# Antibody recognition of a Bacillus helix-turn-helix protein

The target is the HTH cro/C1-type domain-containing protein from the Bacillus cereus group.

Target sequence: MEKGSSRFRRDTWMKLIALGGSEDEFEVAYARVIGTLVRYRIEKELTQSELAERSGLSVTTISNIESLHSVPSLKNYLKYVRGLDVEFGFRKRG

Starting antibody Fv: VH: DVQLQESGPGLVKPSQSLSLTCSVTGYSSSRYTLESWIRQFPGNKLEWMGYIDYKGGTLFNPSLKSRFSITRDTSKNQFFLKLNSVTTEDTATYYCTRANVTLPDKTFWGQGTSVTVSS VL: DIQLTQTTSSLSASLGDRVTISCRASQDVYNYLNWYQQKPDGTVKLLIYYAKHLQSGVPSRFTASGSGRDYSLAISNLEQEDIATYFCQQDYSLSLTFGGGTKLEIK

Structure prediction before any mutation:
């Protein structure tokens, strides 16, 4: 059973949306992306240290990305998603 | 690396206000951390009271009456619970917590502080 | 709100035993279910997050499983330090809710 809209309202990071109201939509979208990628890491049973090795990034960099303490450069983002075996790409709409 | 400690009075008389402080050491609050108050009644039932974010925005348990407020002082890395017009039903152990919205394993609890509401 | 039911409120077991604690949610929580240990002194520690993942520093004799509405925590080779009350907690909805707890005692 698909629960797209209900699922988004019920994830832990959706609490930021409820608290912040109509704050920066870009920051909310970014938090959603990172929250999803953290779930992928957890489901793969990878620690942050193991992902750091796979990505060629420091553990501190992984921790800062995943805690949303910092927004990585695009290059570091690509390393991060590659360490997860997640494809990054574009889909043209329309 | 993050530690939380509750403080406040252990005994409060009915109809008075209960004020509790949570002091946090370690990482400062950020836009992606949420602090909360959780209380445990005699008989073990745990009840989440509400969240506060780094800007002081709050989200309260909808099943609770609006007899309390959650506020913060970021310069001291503290947040507070104030519960007005207490009754014996507010007797509980009060915990403060911090969670990260994307890292479910980054959840921290204080030691708890016992509050008795009695004549 | 999402209700979590731990039907067993108290367990007695012997050192070295294996015990299982169950938690049933009133609706699907999509693995956003955690397990907490509360020691007799009142300290609370996260044991399991996202249904089955072990928190750092928690012994591997703790395991967890489940999906949908039904979740369980198992403790193998019980030790004296495992005397505690165990709570499930869901983080699927905006409002957090907890199970009623299962108190574990050693005979």
């Amino acid at each position: 059973m698909e629960k797209g809209s209900s699922r988004f309202r019920r994830d832990t990071w959706m609490k930021l949306i409820a608290l912040g109201g109509s704050e920066d939509e870009f920051e909310v979208a970014y938090a959603r992306v990172i929250g999803t990628l953290v779930r992928y890491r957890i489901e793969k049973e990878l620690t942050q240290s193991e992902l750091a090795e796979r990505s060629g990034l420091s553990v501190t960099t992984i921790s800062n990305i995943e805690s949303l303490h910092s927004v990585p450069s695009l290059k570091n983002y690509l390393k991060y998603v590659r360490g997860l075996d997640v494809e990054f790409g574009f889909r043209k709409r329309g | 690396d993050v530690q939380l400690q509750e403080s406040g009075p252990g005994l409060v008389k009915p109809s008075q206000s209960l004020s509790l402080t949570c002091s946090v050491t370690g990482y400062s609050s950020s836009r992606y951390t949420l602090e909360s108050w959780i209380r445990q009644f005699p008989g073990n039932k745990l009840e989440w009271m509400g969240y506060i974010d780094y800007k002081g925005g709050t989200l309260f348990n909808p099943s609770l009456k609006s007899r309390f407020s959650i506020t913060r002082d970021t310069s001291k890395n503290q947040f507070f619970l104030k519960l007005n017009s207490v009754t014996t039903e507010d007797t509980a152990t009060y915990y403060c917590t911090r969670a990260n919205v994307t890292l479910p394993d980054k959840t921290f609890w204080g030691q708890g502080t016992s509050v008795t509401v009695s004549s | 709100d999402i209700q979590l039911t731990q039907t067993t409120s108290s367990l007695s077991a012997s050192l070295g035993d294996r015990v299982t604690i169950s938690c049933r949610a009133s609706q699907d929580v999509y693995n956003y279910l955690n397990w907490y240990q509360q020691k007799p002194d009142g300290t609370v520690k996260l044991l399991i997050y996202y249904a089955k993942h072990l928190q750092s520093g928690v012994p591997s004799r703790f395991t967890a499983s489940g999906s949908g509405r039904d979740y369980s925590l198992a403790i193998s080779n019980l030790e004296q330090e495992d005397i505690a009350t165990y709570f499930c907690q869901q983080d699927y909805s905006l409002s957090l809710t907890f199970g009623g707890g299962t108190k574990l005692e050693i005979k």

Nothing here rests on a binding experiment: every structure and every effect is a computed prediction.

## The CDR-H3 loop and its surroundings

The first candidate, H:T102V + L:Y32D, is expected to reduce affinity. (H: and L: mark the binder's heavy and light chains, target residues have no prefix, and numbering is sequential along each chain.) In the starting design, H:T102 rests against G35 and L68 and hydrogen-bonds to the E66 backbone, while L:Y32 hydrogen-bonds to D11 and R39. Valine keeps threonine's shape but lacks its hydroxyl, and aspartate has no ring. The candidate cannot be placed reliably, so the cause is uncertain. The starting sequence remains the working design, the best so far and the basis for each new candidate.

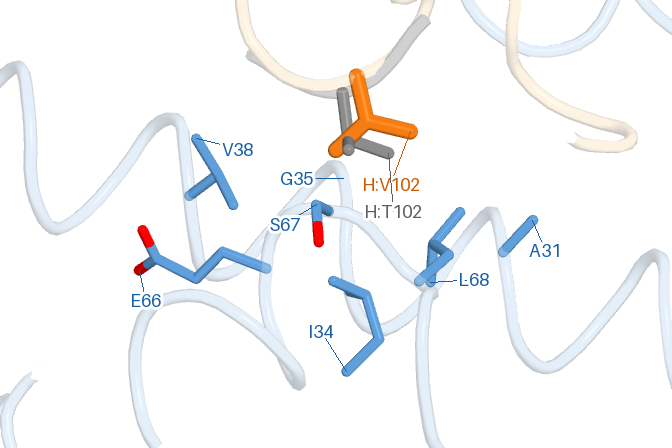
H:T102V near G35, E66 and L68, with the old side chain gray, the new one orange and target residues blue. In every panel, a dashed line is a polar contact in that particular model; only those that persist from model to model count as bonds in the text.

H:P104D + L:Y30W is far less likely to bind, by the model. H:P104 lies against I42, whereas L:Y30 has no consistent partner. No dependable pose emerges for the candidate. Aspartate would put a charge beside a hydrophobic side chain and remove proline's restraint on the loop, though the bulky tryptophan could also be responsible.

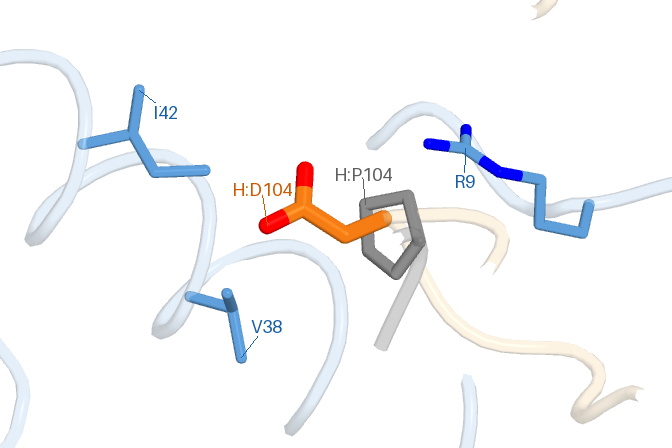
H:P104D with target residues R9, V38 and I42.

For H:D53L + H:T102R, the predicted effect is strongly negative. H:D53 only grazes L19, and the candidate's placement is too uncertain to read new contacts. A long, charged arginine plausibly fits poorly in the space that H:T102 occupies against G35 and L68.

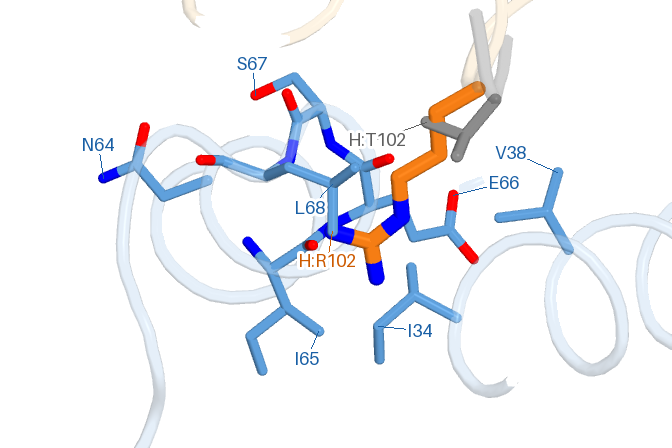
H:T102R, laid onto the earlier design's pose, near I34, V38, E66 and L68.

H:P104V + L:Q27E underperforms in silico. Valine loses proline's contact with I42 and merely brushes R10, while L:27 trades a faint contact with R10 for one with R9. H:N100 gains S67, but H:L34 and L:D91 lose their packing and salt bridge with K15. Since even a nonpolar replacement fails to hold I42, proline may matter for loop shape as well as packing.

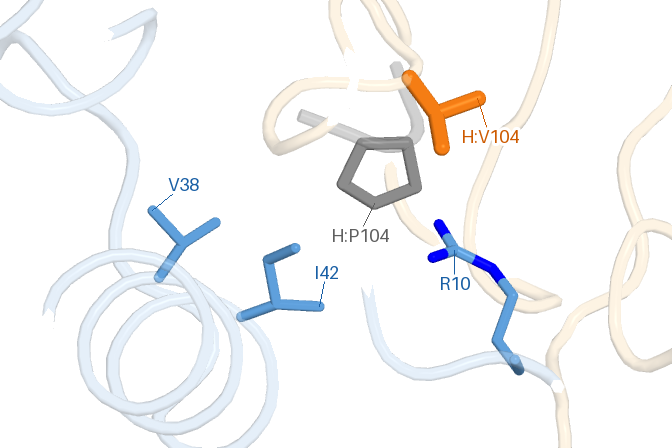
H:P104V with target residues R10, V38 and I42.

The pair H:D53I + H:V101Y is expected to reduce affinity. Isoleucine builds a marginal contact into packing on L16, L19 and G20, while tyrosine keeps valine's contact with W13 but loses L16. The binder shifts, bringing L:Y30 to G4 and S5 and L:Y32 to R9. H:L34 leaves K15 and L19, and H:Y51 loses its hydrogen bond to K15. The new contacts apparently do not repay those displaced.

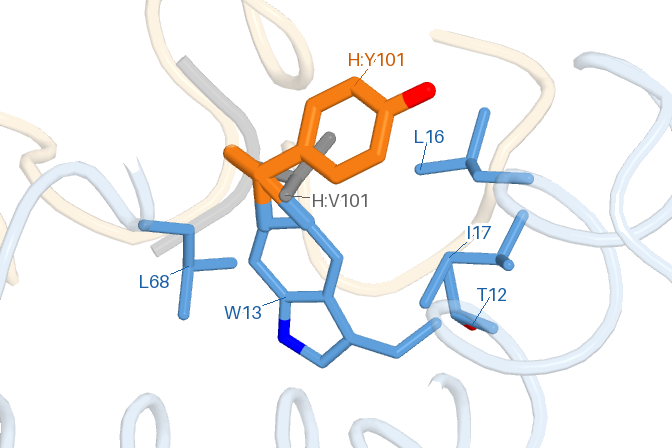
H:V101Y beside target residues W13, L16 and I17.

With H:L103I + L:S93D, binding is far less likely, by the model. H:L103 nestles against V38, E66 and S67, and L:S93 lies at the fringe of R10 and K15. The candidate has no trustworthy pose. Isoleucine branches closer to the backbone than leucine and may not fit the same site, but the added charge cannot be excluded as the cause.

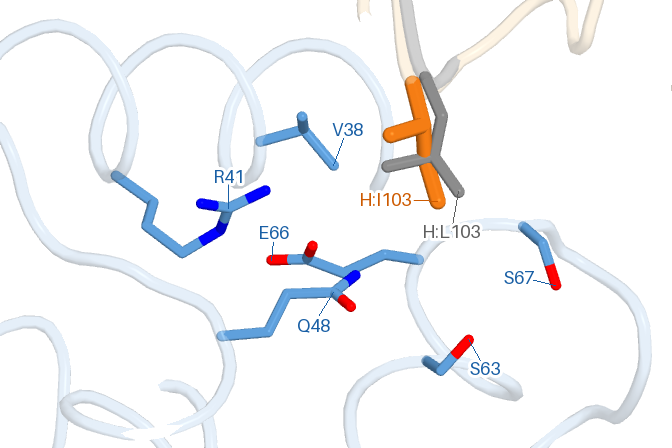
H:L103I among target residues V38, R41, E66 and S67.

## Around K15, L68 and R39

H:G57E + L:L94I leaves predicted affinity about the same. Glutamate only skims L19 and G20, much as glycine skims L19. Isoleucine loosens leucine's packing on K15 and A18, H:N100 gains S67, and L:Y32 loses its hydrogen bond to D11. These small changes seem to balance, and neither substitution is kept.

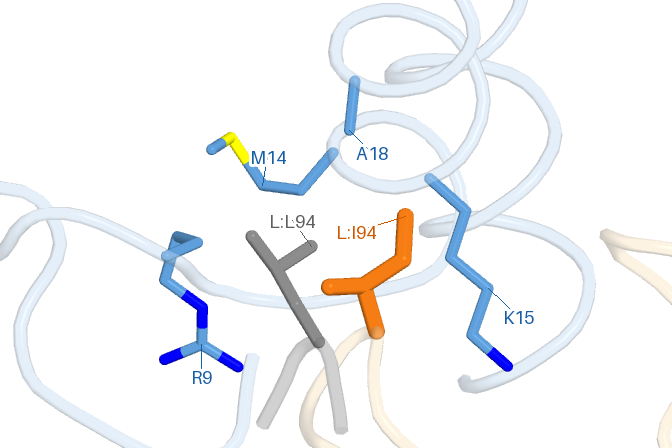
L:L94I beside target residues M14, K15 and A18.

H:Y32F + L:Y32D performs on a par with the working design in silico and is also set aside. Phenylalanine preserves the packing on L16 and L68, suggesting that the ring is what counts in this pose. Aspartate replaces tyrosine's contacts with D11 and R39 by a salt bridge to R39, and H:V101 loses L16. The tolerance of L:Y32D here points to H:T102V as the likelier problem in the first candidate.

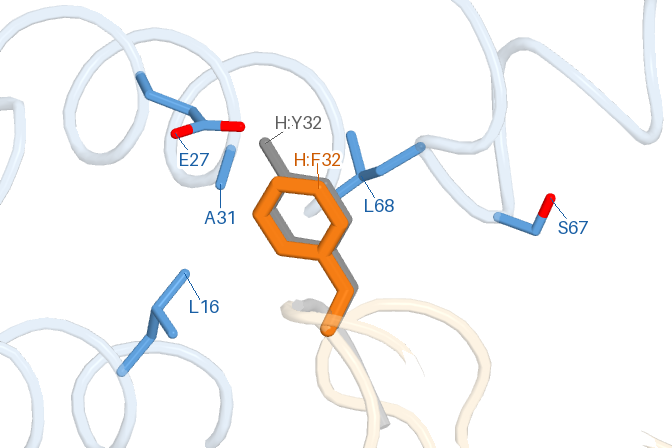
H:Y32F with target residues L16, E27 and L68.

L:Y32W + L:H53A is expected to enhance affinity, and becomes the working design. Tryptophan gives up the hydrogen bonds to D11 and R39 and packs on R10, while alanine largely relinquishes histidine's contact with I42. H:R31 gains packing on E27, though H:V101 loses L16 and L:L94 loses A18. A broad indole is a good partner for arginine and may explain the gain, but the two substitutions are not tested separately.

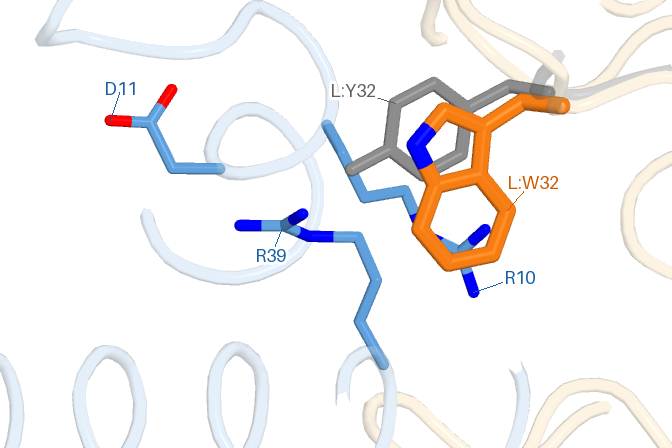
L:Y32W with target residues R10, D11 and R39.

## CDR-L3 and the surface around W13

The predicted effect of L:S93Y + L:L94W is positive, and both are carried forward. In the preceding design, neither position holds a lasting contact. Now tyrosine packs on F8 and tryptophan on W13, and the binder repositions so that H:L34 gains I17 and A18 and H:Y51 gains W13. The larger rings probably help by covering exposed aromatic side chains and letting both chains share this hydrophobic surface.

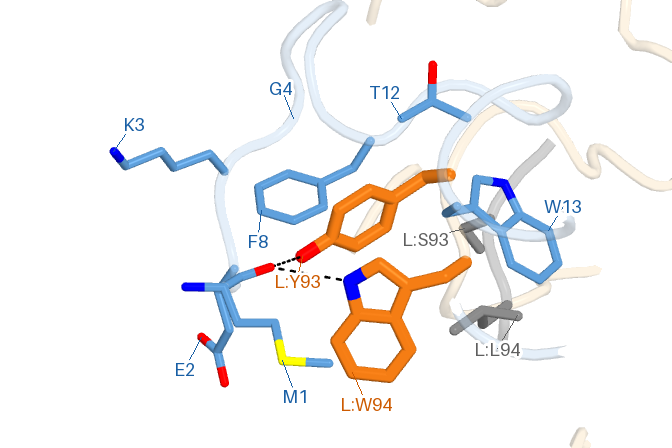
L:S93Y and L:L94W near target residues F8, T12 and W13.

L:D91T + L:Y92W underperforms badly in silico. In the working design, L:D91 packs on R10, forms a salt bridge with it and hydrogen-bonds to W13 through its backbone; threonine retains only a glancing contact with W13. L:Y92 packs on R9 and hydrogen-bonds to S5, S6, R10 and W13, whereas tryptophan engages only R10 and W13. The pose moves: H:D53 reaches G20 and L:W32 reaches W13 and R39, but H:L34 loses I17 and A18, and H:Y51 loses W13. The missing charge pair is a plausible trigger.

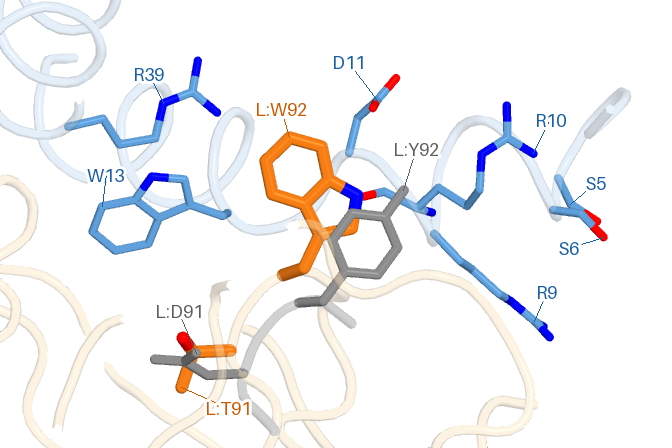
L:D91T and L:Y92W with target residues R9, R10 and W13.

H:L34H + L:Y49F is less likely to bind, by the model. Leucine sits against M14, I17 and A18, where the more polar histidine finds no stable contact. Phenylalanine packs on I42 just as tyrosine does. H:Y32 also loses a hydrogen bond to E27, H:Y51 leaves W13, and L:D91 stops packing on R10. The emptied hydrophobic patch is the likelier cause.

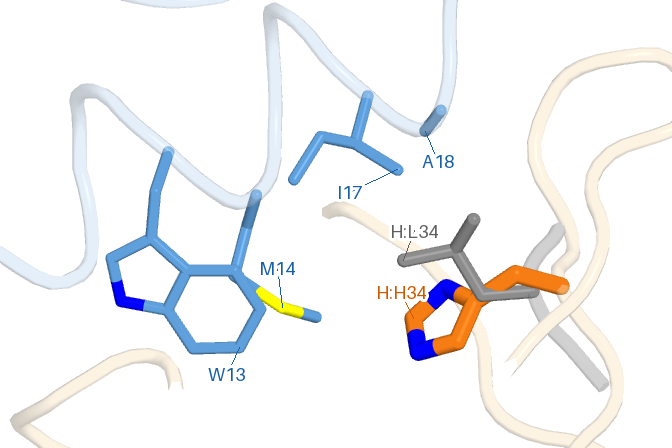
H:L34H facing target residues W13, M14, I17 and A18.

A negative effect is predicted for H:Y51S + L:Y92I. Serine no longer holds W13, and isoleucine keeps only a faint contact with R9 in place of tyrosine's packing and hydrogen bonds. As the binder shifts, H:L34 loses A18, H:L59 loses I17, and L:D91 loses its packing on R10. Either substitution could be loosening this side of the interface.

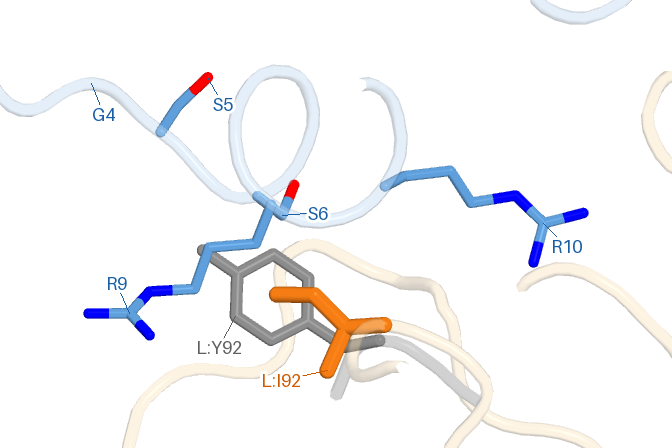
L:Y92I near target residues S5, S6, R9 and R10.

## The helical faces and the R9 loop

L:Y50Q + L:A53Y is expected to reduce affinity sharply. L:Y50 spans R39, I42 and E43 and hydrogen-bonds to E43, while L:A53 lies just within reach of I42. The candidate yields no reliable complex. Glutamine can hydrogen-bond but lacks tyrosine's flat packing surface, and a new ring at L:53 might crowd the site.

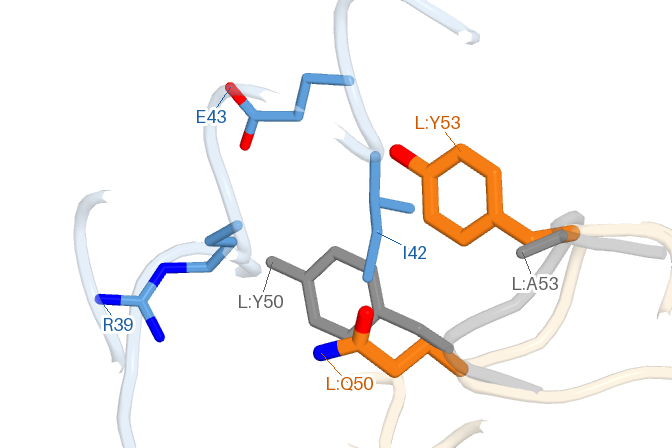
L:Y50Q and L:A53Y with target residues R39, I42 and E43.

For H:R31Y + L:D91T, the model makes binding much less likely. Arginine packs on L19 and pairs with E27, whereas tyrosine only brushes S67, L68 and H69. Threonine again loses the salt bridge to R10. In the altered pose H:K55 pairs with E27 and L:W32 meets W13, but H:L34 and H:Y51 lose the same contacts as in the earlier L:D91T candidate. That repetition implicates the loss of aspartate, although H:R31Y may add to the damage.

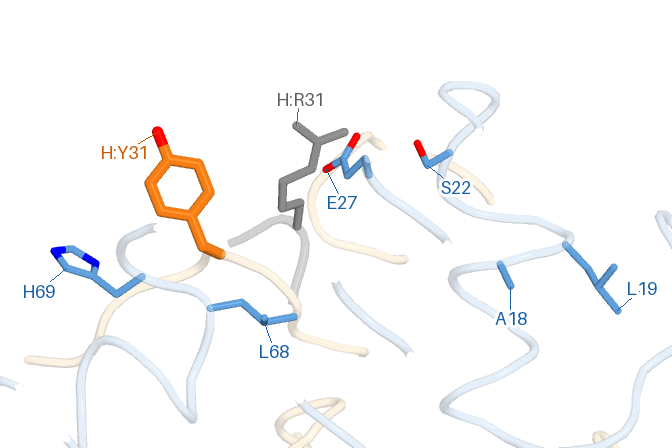
H:R31Y with target residues L19, E27, L68 and H69.

H:Y51W + H:N100H outperforms the working design in silico and takes its place. Tryptophan extends tyrosine's packing on W13 to include M14. Histidine keeps asparagine's backbone hydrogen bond to R10, and also packs on S67 and hydrogen-bonds to its backbone. H:V101 gains a backbone hydrogen bond to K15 and L:W94 reaches I17, while L:Y92 loses its backbone bond with R10. Both substitutions enlarge an existing contact, so either may contribute.

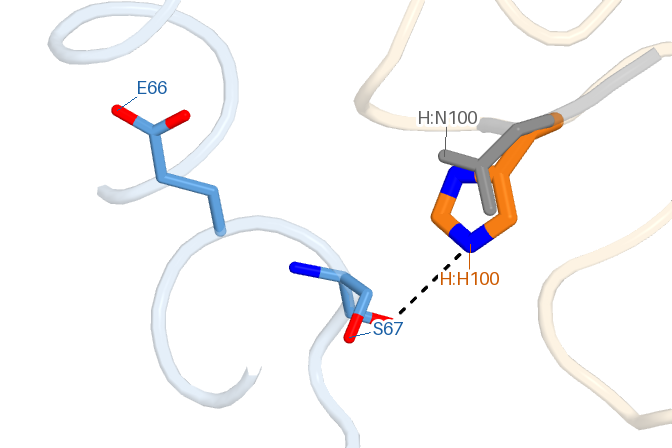
H:N100H beside target residues E66 and S67.

The predicted effect of H:L59F + L:Y92E is about neutral, and neither is retained. Phenylalanine keeps leucine's contact with I17 and adds M1 and K3. Glutamate preserves the packing on R9 and the backbone bond to W13, adding a salt bridge to R9 and hydrogen bonds to R10, while H:V101 loses packing on K15. The contacts do not explain the lack of gain, but they suggest that L:92 need not be aromatic.

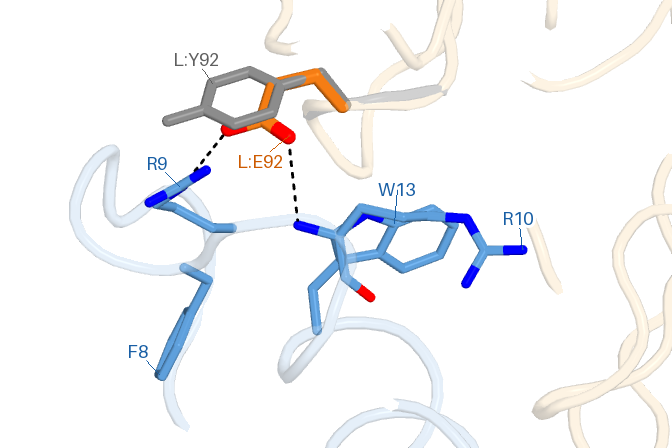
L:Y92E with target residues F8, R9, R10 and W13.

## The interface as a whole

The best design carries H:Y51W + H:N100H + L:Y32W + L:H53A + L:S93Y + L:L94W. Its predicted affinity is far better than that of the starting antibody, and its interface is modelled with confidence.

Final Fv: VH: DVQLQESGPGLVKPSQSLSLTCSVTGYSSSRYTLESWIRQFPGNKLEWMGWIDYKGGTLFNPSLKSRFSITRDTSKNQFFLKLNSVTTEDTATYYCTRAHVTLPDKTFWGQGTSVTVSS VL: DIQLTQTTSSLSASLGDRVTISCRASQDVYNWLNWYQQKPDGTVKLLIYYAKALQSGVPSRFTASGSGRDYSLAISNLEQEDIATYFCQQDYYWSLTFGGGTKLEIK

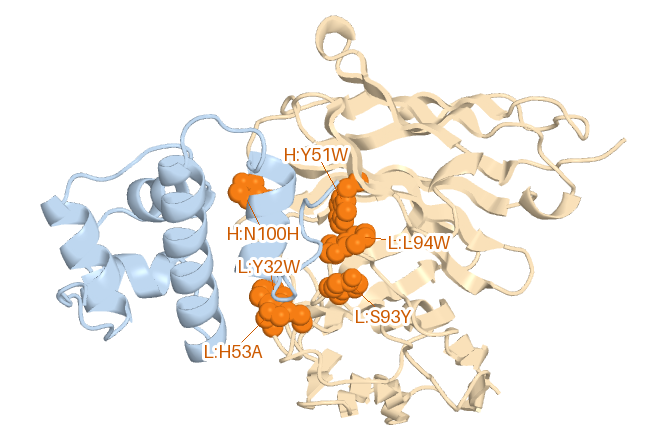
The whole final complex, with the target pale blue, the binder pale orange and side chains that differ from the start as orange spheres.

The predictions favor broad nonpolar coverage of F8, W13, M14, I17 and A18, with large aromatics at L:93, L:94 and H:51 and leucine at H:34. They favor acidic L:D91 and aromatic L:W32 against R10, and basic H:R31 opposite E27.

Across the face from I34 to E43 and the stretch from E66 to L68, the preference is for the original H:T102, H:L103 and H:P104, with histidine at H:100 reaching S67 and tyrosine at L:50 covering R39, I42 and E43. H:59 and L:92 appear more accommodating.

Because substitutions come in pairs, these assignments remain inferences. On that evidence, the changes to avoid are replacing H:102 to H:104, even conservatively, removing the charge at L:91, giving up the rings at L:50 or H:51, and putting polar side chains against the hydrophobic patch around W13.